# Designing a minibinder against a DUF4325 protein

A methionine on a loop stands out from the mostly polar residues at this site on a DUF4325 domain-containing protein from Rhodobacterales. Its flexible, hydrophobic side chain lies among several threonines, with charged residues nearby.

Target sequence: MLTIDLSKLTRHKVTMLTGHPRGLEARTMYALDAIDGADETAVIVAPVELDTITPSFVQGFLAASLRHLGEENLRRKYDVSHLPSFLQEDFETGLQRLLLHLRAKNKVVH

Starting minibinder, 64 residues: MTPLRVFFIKYDDLLDNGEKEEARSFAKSFILAYKNNKSLKKEILAQAEKMDDQFLIDLVNKLQ

The two are predicted to dock like this:
């Protein structure tokens, strides 16, 4: 089990994780492509000062994992259950926006 | 804070949709509405620097 500690991103300077490009950079920092391909799971933990993760950040952070793993395996891979409920909701909102995007593409193709 | 959360969720969404002019117009209106709130502007500046958003950095600094 790996630990993804979001305090590495906030560095006690900001209270929010924002921006799709910042989500992509965070993905690289924590090597999520490698985690997605491994047998390891990862627990996400947050510093006390973090009060918001925007849907755009979540999309940059997890879109590639969703495409690679699918929804069920993504939820098993990344454990958000130890986060405060308001951050769990932030992750869920971003994931639901990704799932809606994926469903829209599938409907257009077929 | 609630105002910061509302601002960045909408600003991020507009940028993701390629609506740069709408995002910039929204940012101008928002920051003008909170012009007397130094703490909020300081937090916006910190996030803008982390995002490398030069427009937002310049806007916050201009409207001090």
């Amino acid at each position: 089990m790996l630990t993804i500690d979001l305090s590495k991103l906030t560095r006690h300077k900001v209270t929010m994780l924002t921006g799709h490009p910042r989500g992509l950079e965070a993905r690289t920092m924590y090597a999520l492509d490698a985690i997605d391909g491994a047998d390891e799971t990862a627990v996400i933990v947050a510093p006390v000062e973090l009060d918001t993760i925007t849907p755009s950040f979540v999309q940059g952070f997890l879109a590639a994992s969703l495409r690679h793993l699918g929804e069920e395996n993504l939820r098993r891979k990344y454990d958000v259950s130890h986060l405060p409920s308001f951050l769990q909701e932030d992750f869920e909102t971003g994931l639901q926006r990704l799932l809606l995007h994926l469903r829209a593409k599938n409907k257009v193709v077929h | 804070m609630t105002p910061l959360r509302v601002f960045f969720i909408k600003y991020d969404d507009l940028l993701d949709n390629g609506e740069k002019e709408e995002a910039r117009s929204f940012a101008k209106s928002f920051i003008l509405a909170y012009k007397n709130n130094k703490s909020l502007k300081k937090e916006i500046l910190a996030q803008a620097e982390k995002m490398d958003d030069q427009f937002l950095i310049d806007l916050v600094n201009k409207l001090q």

All structures and effects on binding described here come from structure prediction, so they are plausible guesses and not measurements. Each candidate is built on the incumbent, the best design so far, and is compared with it. Changes carry forward only when a candidate becomes the incumbent.

## Binder helices 1 and 3 at the target surface

The first candidate makes the change Lys50Val in binder helix 3. The starting design has no reliably predicted position on the target, so the lysine has no contacts to describe. The candidate ranks far better and becomes the incumbent. Val50 rests against target Val14, suggesting that a compact hydrophobic group suits this spot better than a long, charged one.

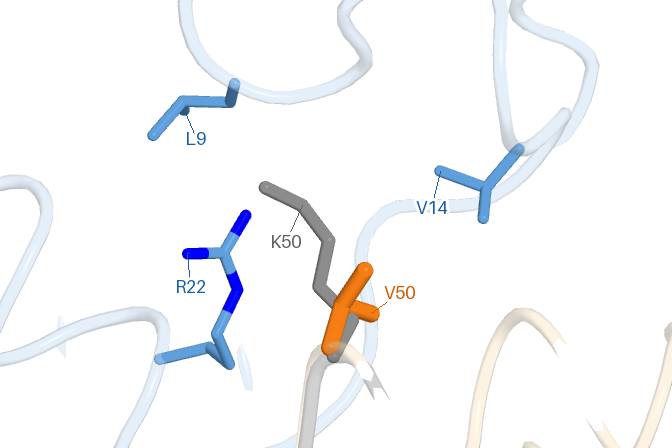
Lys50Val near target Leu9, Val14 and Arg22, with the old side chain gray, the new one orange and target residues blue. Here and below, any dashes link polar atoms that lie close in one sampled model; the text follows the consensus of the predictions, so the two can differ.

Next come Asp16Leu in helix 1 and Met51Asn in helix 3. The aspartate lies against target His20 and hydrogen-bonds to Ser56, while the methionine only grazes target Thr18, Gly19 and Arg22. The modelled interface improves greatly, and both changes are kept. Leu16 contacts His20 and Ser56. Asn51 meets Arg22 and hydrogen-bonds to the backbone and side chain of Thr18, which binder Gln47 now packs against too. The new hydrogen bonds are a plausible reason, although neither change is tested alone.

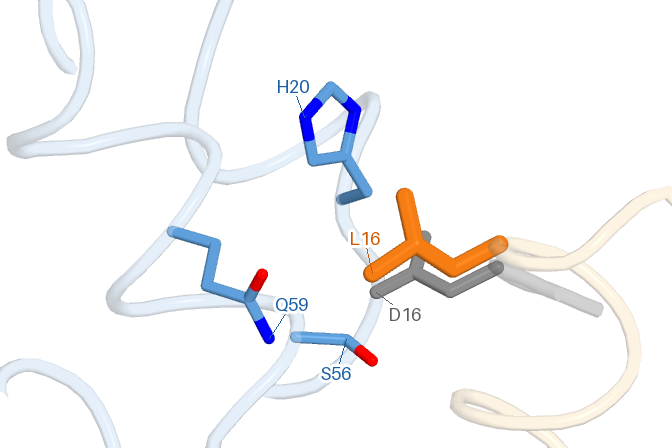
Asp16Leu beside target His20, Ser56 and Gln59.

Leu4Phe enlarges a helix 1 residue that leans on target Met16. The calculation strongly disfavors it. Phenylalanine still reaches Met16, but binder Ile9 loses its packing against target Thr54 and Pro55, as does binder Asp12 against Thr54. The bulky ring may nudge the helix out of place.

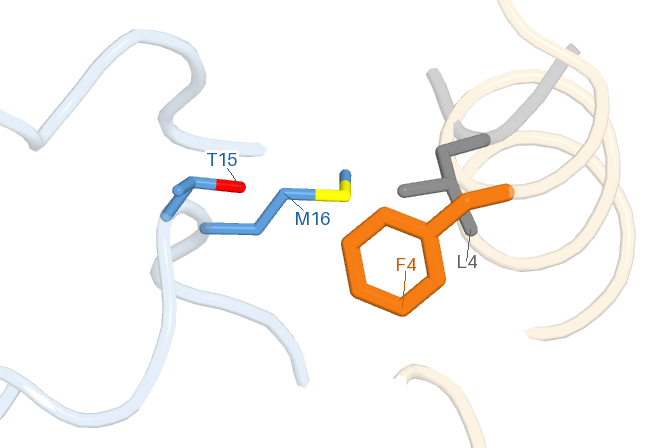
Leu4Phe with target Thr15 and Met16.

Leu16Ala shortens the binder side chain lying against target His20 and Ser56. This candidate ranks worse. Alanine only brushes Ser56, and packing also disappears between binder Ile9 and target Thr54, and between binder Asn51 and target Arg22. A methyl group probably offers too little here, having neither reach nor a way to hydrogen-bond.

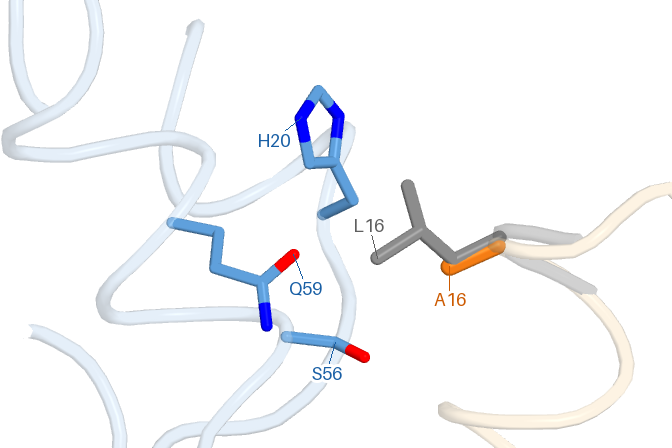
Leu16Ala facing target His20, Ser56 and Gln59.

## The target loops around Met16 and Thr52

Phe8Tyr, Ala46Ser and Gln47Ile arrive together. Binder Phe8 covers target Met16 and Thr18, and Ala46 skims target Lys13 and Val14. Gln47 lies along target Val14, Met16 and Thr18, hydrogen-bonding to the Met16 backbone and to Thr18. The combination comes out far behind in the prediction. Tyr8 and Ser46 keep the old contacts, but Ile47 retains only the packing against Val14 and Met16, and binder Ile9 leaves target Thr54 and Pro55. Isoleucine's side chain cannot hydrogen-bond, which may explain the result, though the other changes could contribute.

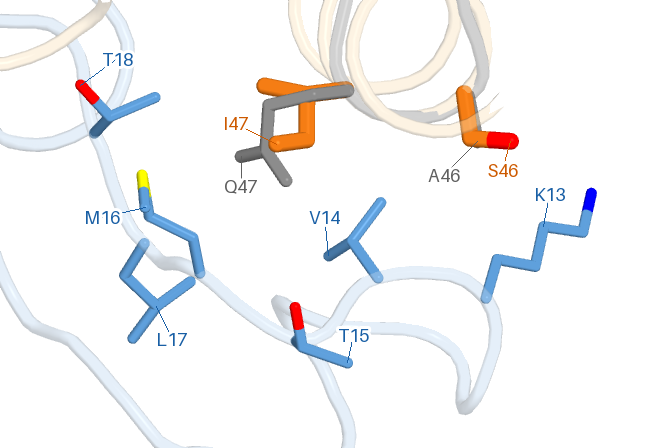
Gln47Ile and Ala46Ser along the target loop from Lys13 to Thr18.

Another candidate combines Ile9Ala, Leu16Lys and Glu43Leu. In the incumbent, Ile9 sits on target Thr54 and Pro55, Leu16 meets target His20 and Ser56, and Glu43 hardly reaches target Thr15. These changes are expected to reduce affinity sharply. Ala9 keeps only faint contact, Leu43 has no stable partner, and Lys16 touches His20 and hydrogen-bonds to target Gln59. Binder Arg5 gains a hydrogen bond to the target Asp51 backbone, while the backbone of binder Asp12 loses its bond to Ser56. Reduced hydrophobic packing at position 9 is one possible cause.

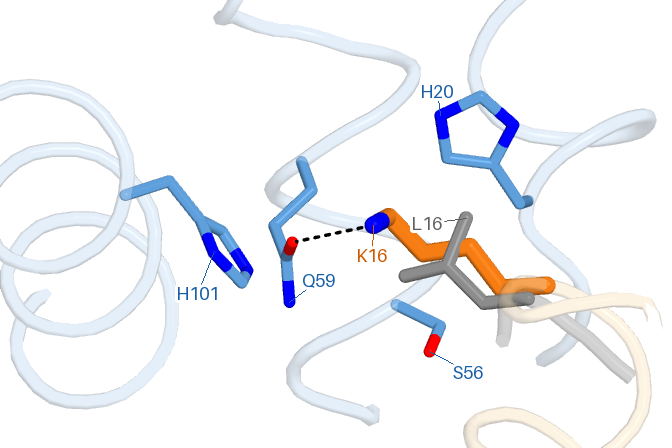
Leu16Lys among target His20, Ser56, Gln59 and His101.

Arg5Glu is paired with Asn51Met. Binder Arg5 packs and hydrogen-bonds with target Thr52 and forms a salt bridge to Asp90, while Asn51 bonds to target Thr18 and touches Arg22. The pair ranks far worse. Glu5 keeps the Thr52 contacts but brings negative charge close to target Asp51, and Met51 retains only Arg22. Charge repulsion and lost hydrogen bonds could both be responsible.

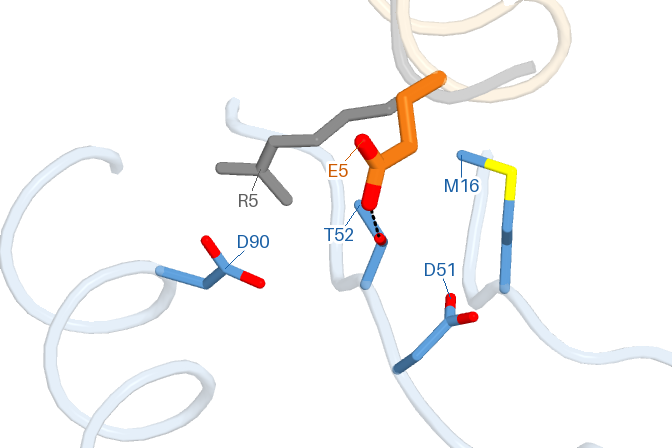
Arg5Glu with target Met16, Asp51, Thr52 and Asp90.

Leu4Val and Phe8Asn alter binder residues that rest on target Met16, with Phe8 also covering Thr18. The modelled interface deteriorates. Val4 makes no lasting contact, and Asn8 touches only Met16. Binder Ile9 trades target Thr54 for Met16, and Arg5 loses its Thr52 packing and salt bridge, although Asp12 gains a hydrogen bond to target Ser56. The smaller side chains probably enclose the methionine less well.

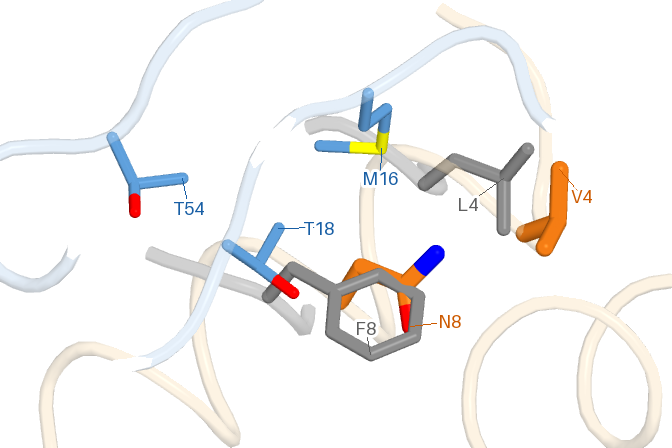
Phe8Asn and Leu4Val around target Met16, Thr18 and Thr54.

## Around target Ser56, Lys13 and Asp90

The next changes are Leu16Asp, Glu43Met and Ala46Asp. Binder Leu16 contacts target His20 and Ser56, whereas Glu43 just brushes target Thr15, and Ala46 target Lys13 and Val14. The calculation favors this candidate, making it the incumbent. The restored Asp16 hydrogen-bonds to Ser56, and Met43 and Asp46 remain marginal. Binder Asp12 loses its Thr54 packing and its backbone bond to Ser56, and Gln47 loses its packing against target Thr18. These contacts do not explain the gain.

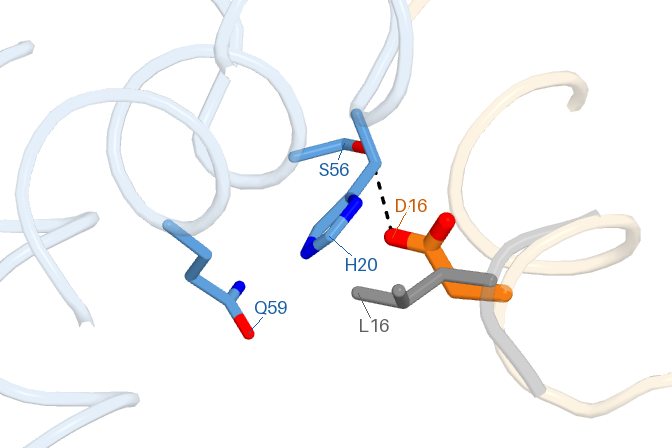
Leu16Asp next to target His20, Ser56 and Gln59.

Arg5Tyr, Phe8Asn and Asp46Asn follow. The arginine engages target Thr52 and Asp90, the phenylalanine covers target Met16 and Thr18, and the aspartate grazes target Lys13 and Val14. In the prediction, this candidate falls behind. Tyr5 lies on Met16 and Thr52 without a salt bridge, Asn8 misses Thr18, and Asn46 hydrogen-bonds to the Lys13 backbone. Contacts shift along helix 1, with binder Leu4 leaving Met16 and Ile9 moving onto it. Losing the charge at position 5 or the ring at position 8 may outweigh the new contacts.

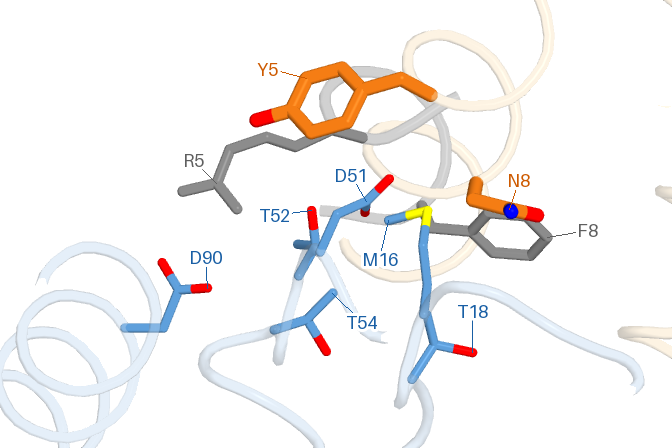
Arg5Tyr and Phe8Asn with target Met16, Thr18, Asp51, Thr52, Thr54 and Asp90.

Arg5Lys and Asp13Glu preserve charge while altering shape. Binder Arg5 contacts target Thr52 and Asp90, and binder Asp13 forms a salt bridge with target Arg97. The ranking is about the same, so the incumbent stays. Lys5 rests on target Met16 and Thr52, Glu13 only skims target Ser56 and Arg97, and binder Ile9 loses target Thr54. The salt bridges appear dispensable, unless the new packing compensates for them.

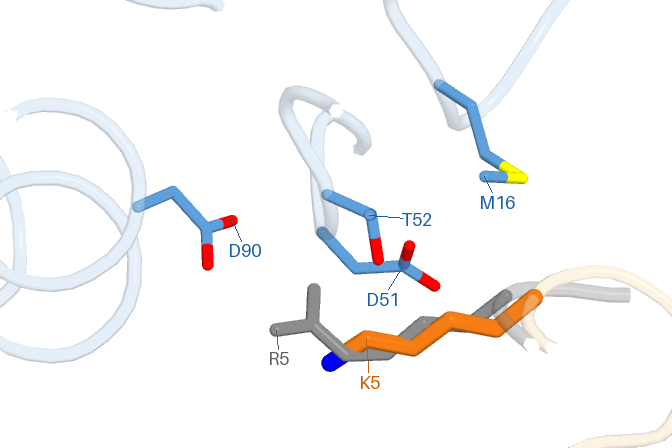
Arg5Lys near target Met16, Asp51, Thr52 and Asp90.

## Around target Thr18

Asn51His replaces the binder amide that hydrogen-bonds to the backbone and side chain of target Thr18 and touches Arg22. It is heavily disfavored by the calculation. Histidine preserves these interactions and adds packing against Thr18, so the contacts do not account for the result. Its larger ring may simply fit less comfortably.

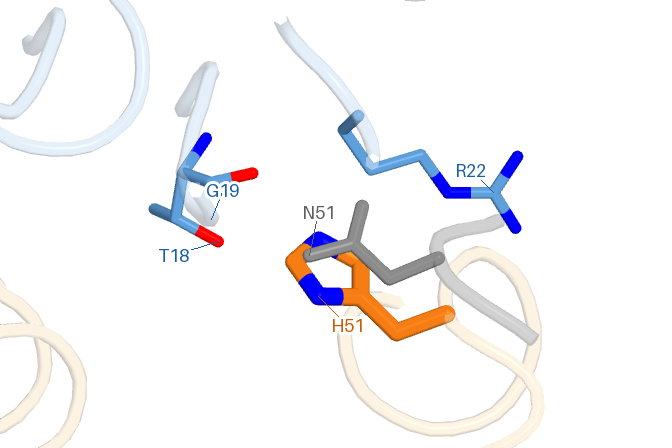
Asn51His beside target Thr18, Gly19 and Arg22.

Arg5Glu now appears with Asp12Glu. Binder Arg5 engages target Thr52 and Asp90, while Asp12 nestles against target Thr18 and Ser56 and hydrogen-bonds to Thr54 and the Gly19 backbone. Predicted affinity drops steeply. Glu12 keeps those partners and adds a bond to Thr18, and binder Gln47 regains its packing there. Glu5 again sits near target Asp51 and has no salt bridge, making charge the likelier cause, although a cost from lengthening residue 12 cannot be excluded.

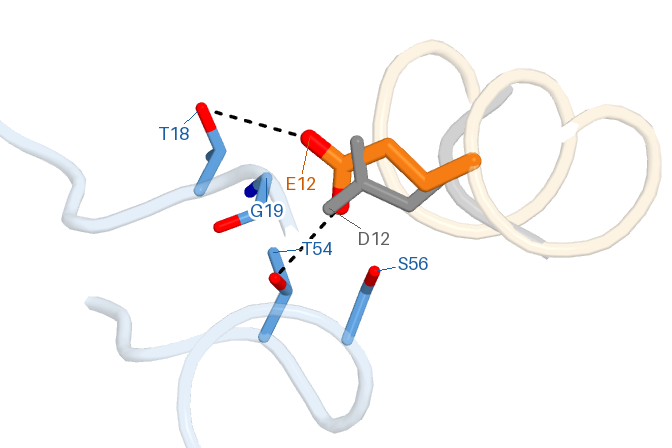
Asp12Glu among target Thr18, Gly19, Thr54 and Ser56.

Asn51Glu puts an acid in place of the binder amide that bonds to target Thr18 and leans on Arg22. It ranks worse. Glutamate packs and hydrogen-bonds with Thr18 but gives up the backbone bond and the Arg22 contact. Taken with histidine, this suggests that both asparagine's small size and its bonding pattern matter.

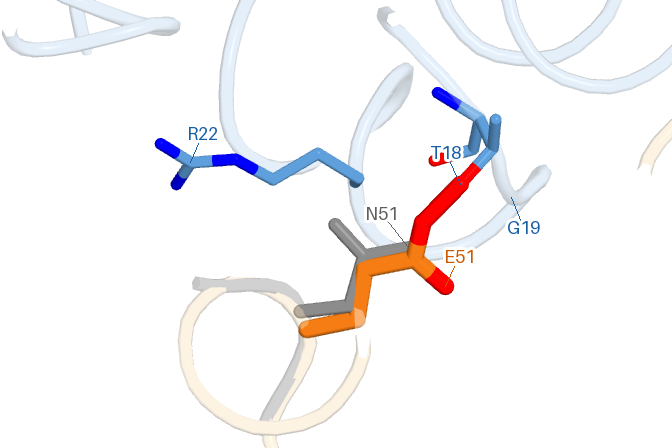
Asn51Glu facing target Thr18, Gly19 and Arg22.

## Target Arg97 and Lys13

Asp13Gln neutralizes the binder residue that forms a salt bridge with target Arg97. The prediction is essentially level, and the change is not adopted. Glutamine makes only glancing contact with target Ser56 and Arg97. The bridge probably contributes little, as is common where water competes for charged groups.

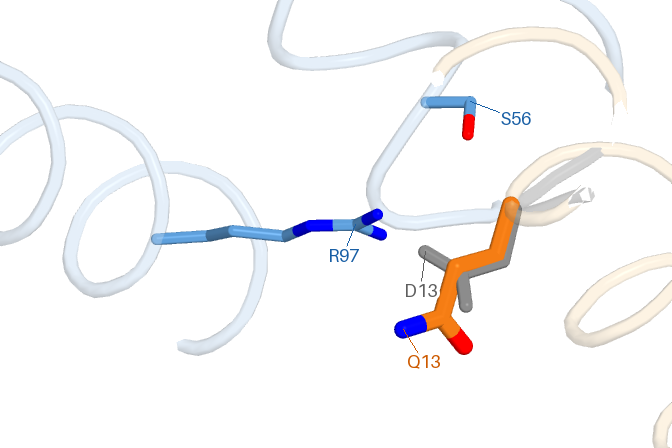
Asp13Gln with target Ser56 and Arg97.

Asp46Asn removes the charge from a binder residue in light contact with target Lys13 and Val14. The calculation has no clear preference, so Asp46 remains. Asparagine brushes the same residues, suggesting that charge matters little here.

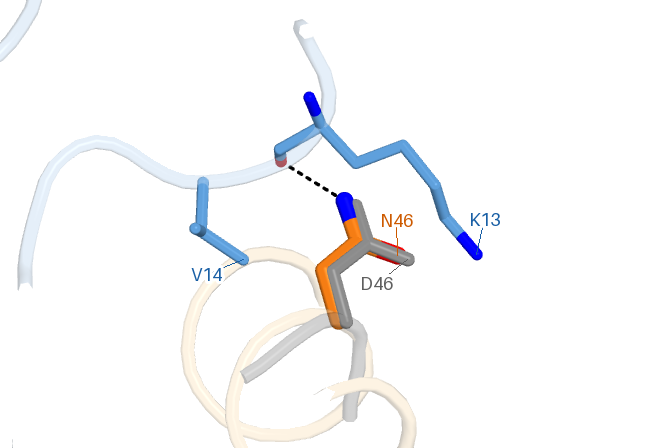
Asp46Asn beside target Lys13 and Val14.

## The whole interface

The best design overall carries Glu43Met, Ala46Asp, Lys50Val and Met51Asn, with position 16 back at its original aspartate. It ranks far better than the start, and its interface is predicted with confidence.

Final sequence: MTPLRVFFIKYDDLLDNGEKEEARSFAKSFILAYKNNKSLKKMILDQAEVNDDQFLIDLVNKLQ

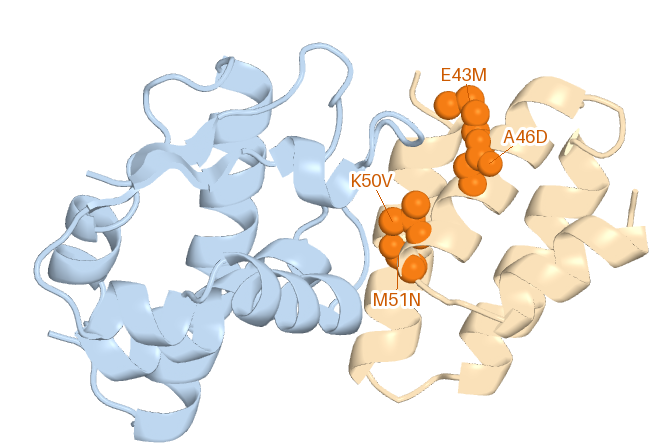
The final complex, with the target pale blue, the binder pale orange and side chains that differ from the start as orange spheres.

On binder helix 3, the predictions favor a compact hydrophobic residue, Val50, against target Val14, and amides at 47 and 51 that hydrogen-bond to the loop around target Thr18. Val50 and Asn51 have the clearest support, because single changes test them. Histidine and glutamate at 51 are both disfavored.

On helix 1, they favor hydrophobic Leu4 and Phe8 around target Met16, and Ile9 on target Thr54 and Pro55. Polar contacts come from Asp12 at target Gly19 and Thr54, Asp16 at target Ser56, and a positive residue at 5 near target Asp51 and Asp90. Much of this evidence comes from combined changes and is less certain. Binder positions 13 and 46 tolerate the similar polar residues tried.

The predictions argue against phenylalanine at binder position 4 and alanine at 16. More tentatively, they also discourage an acid at 5, smaller side chains at 8 or 9, and a purely hydrophobic residue at 47.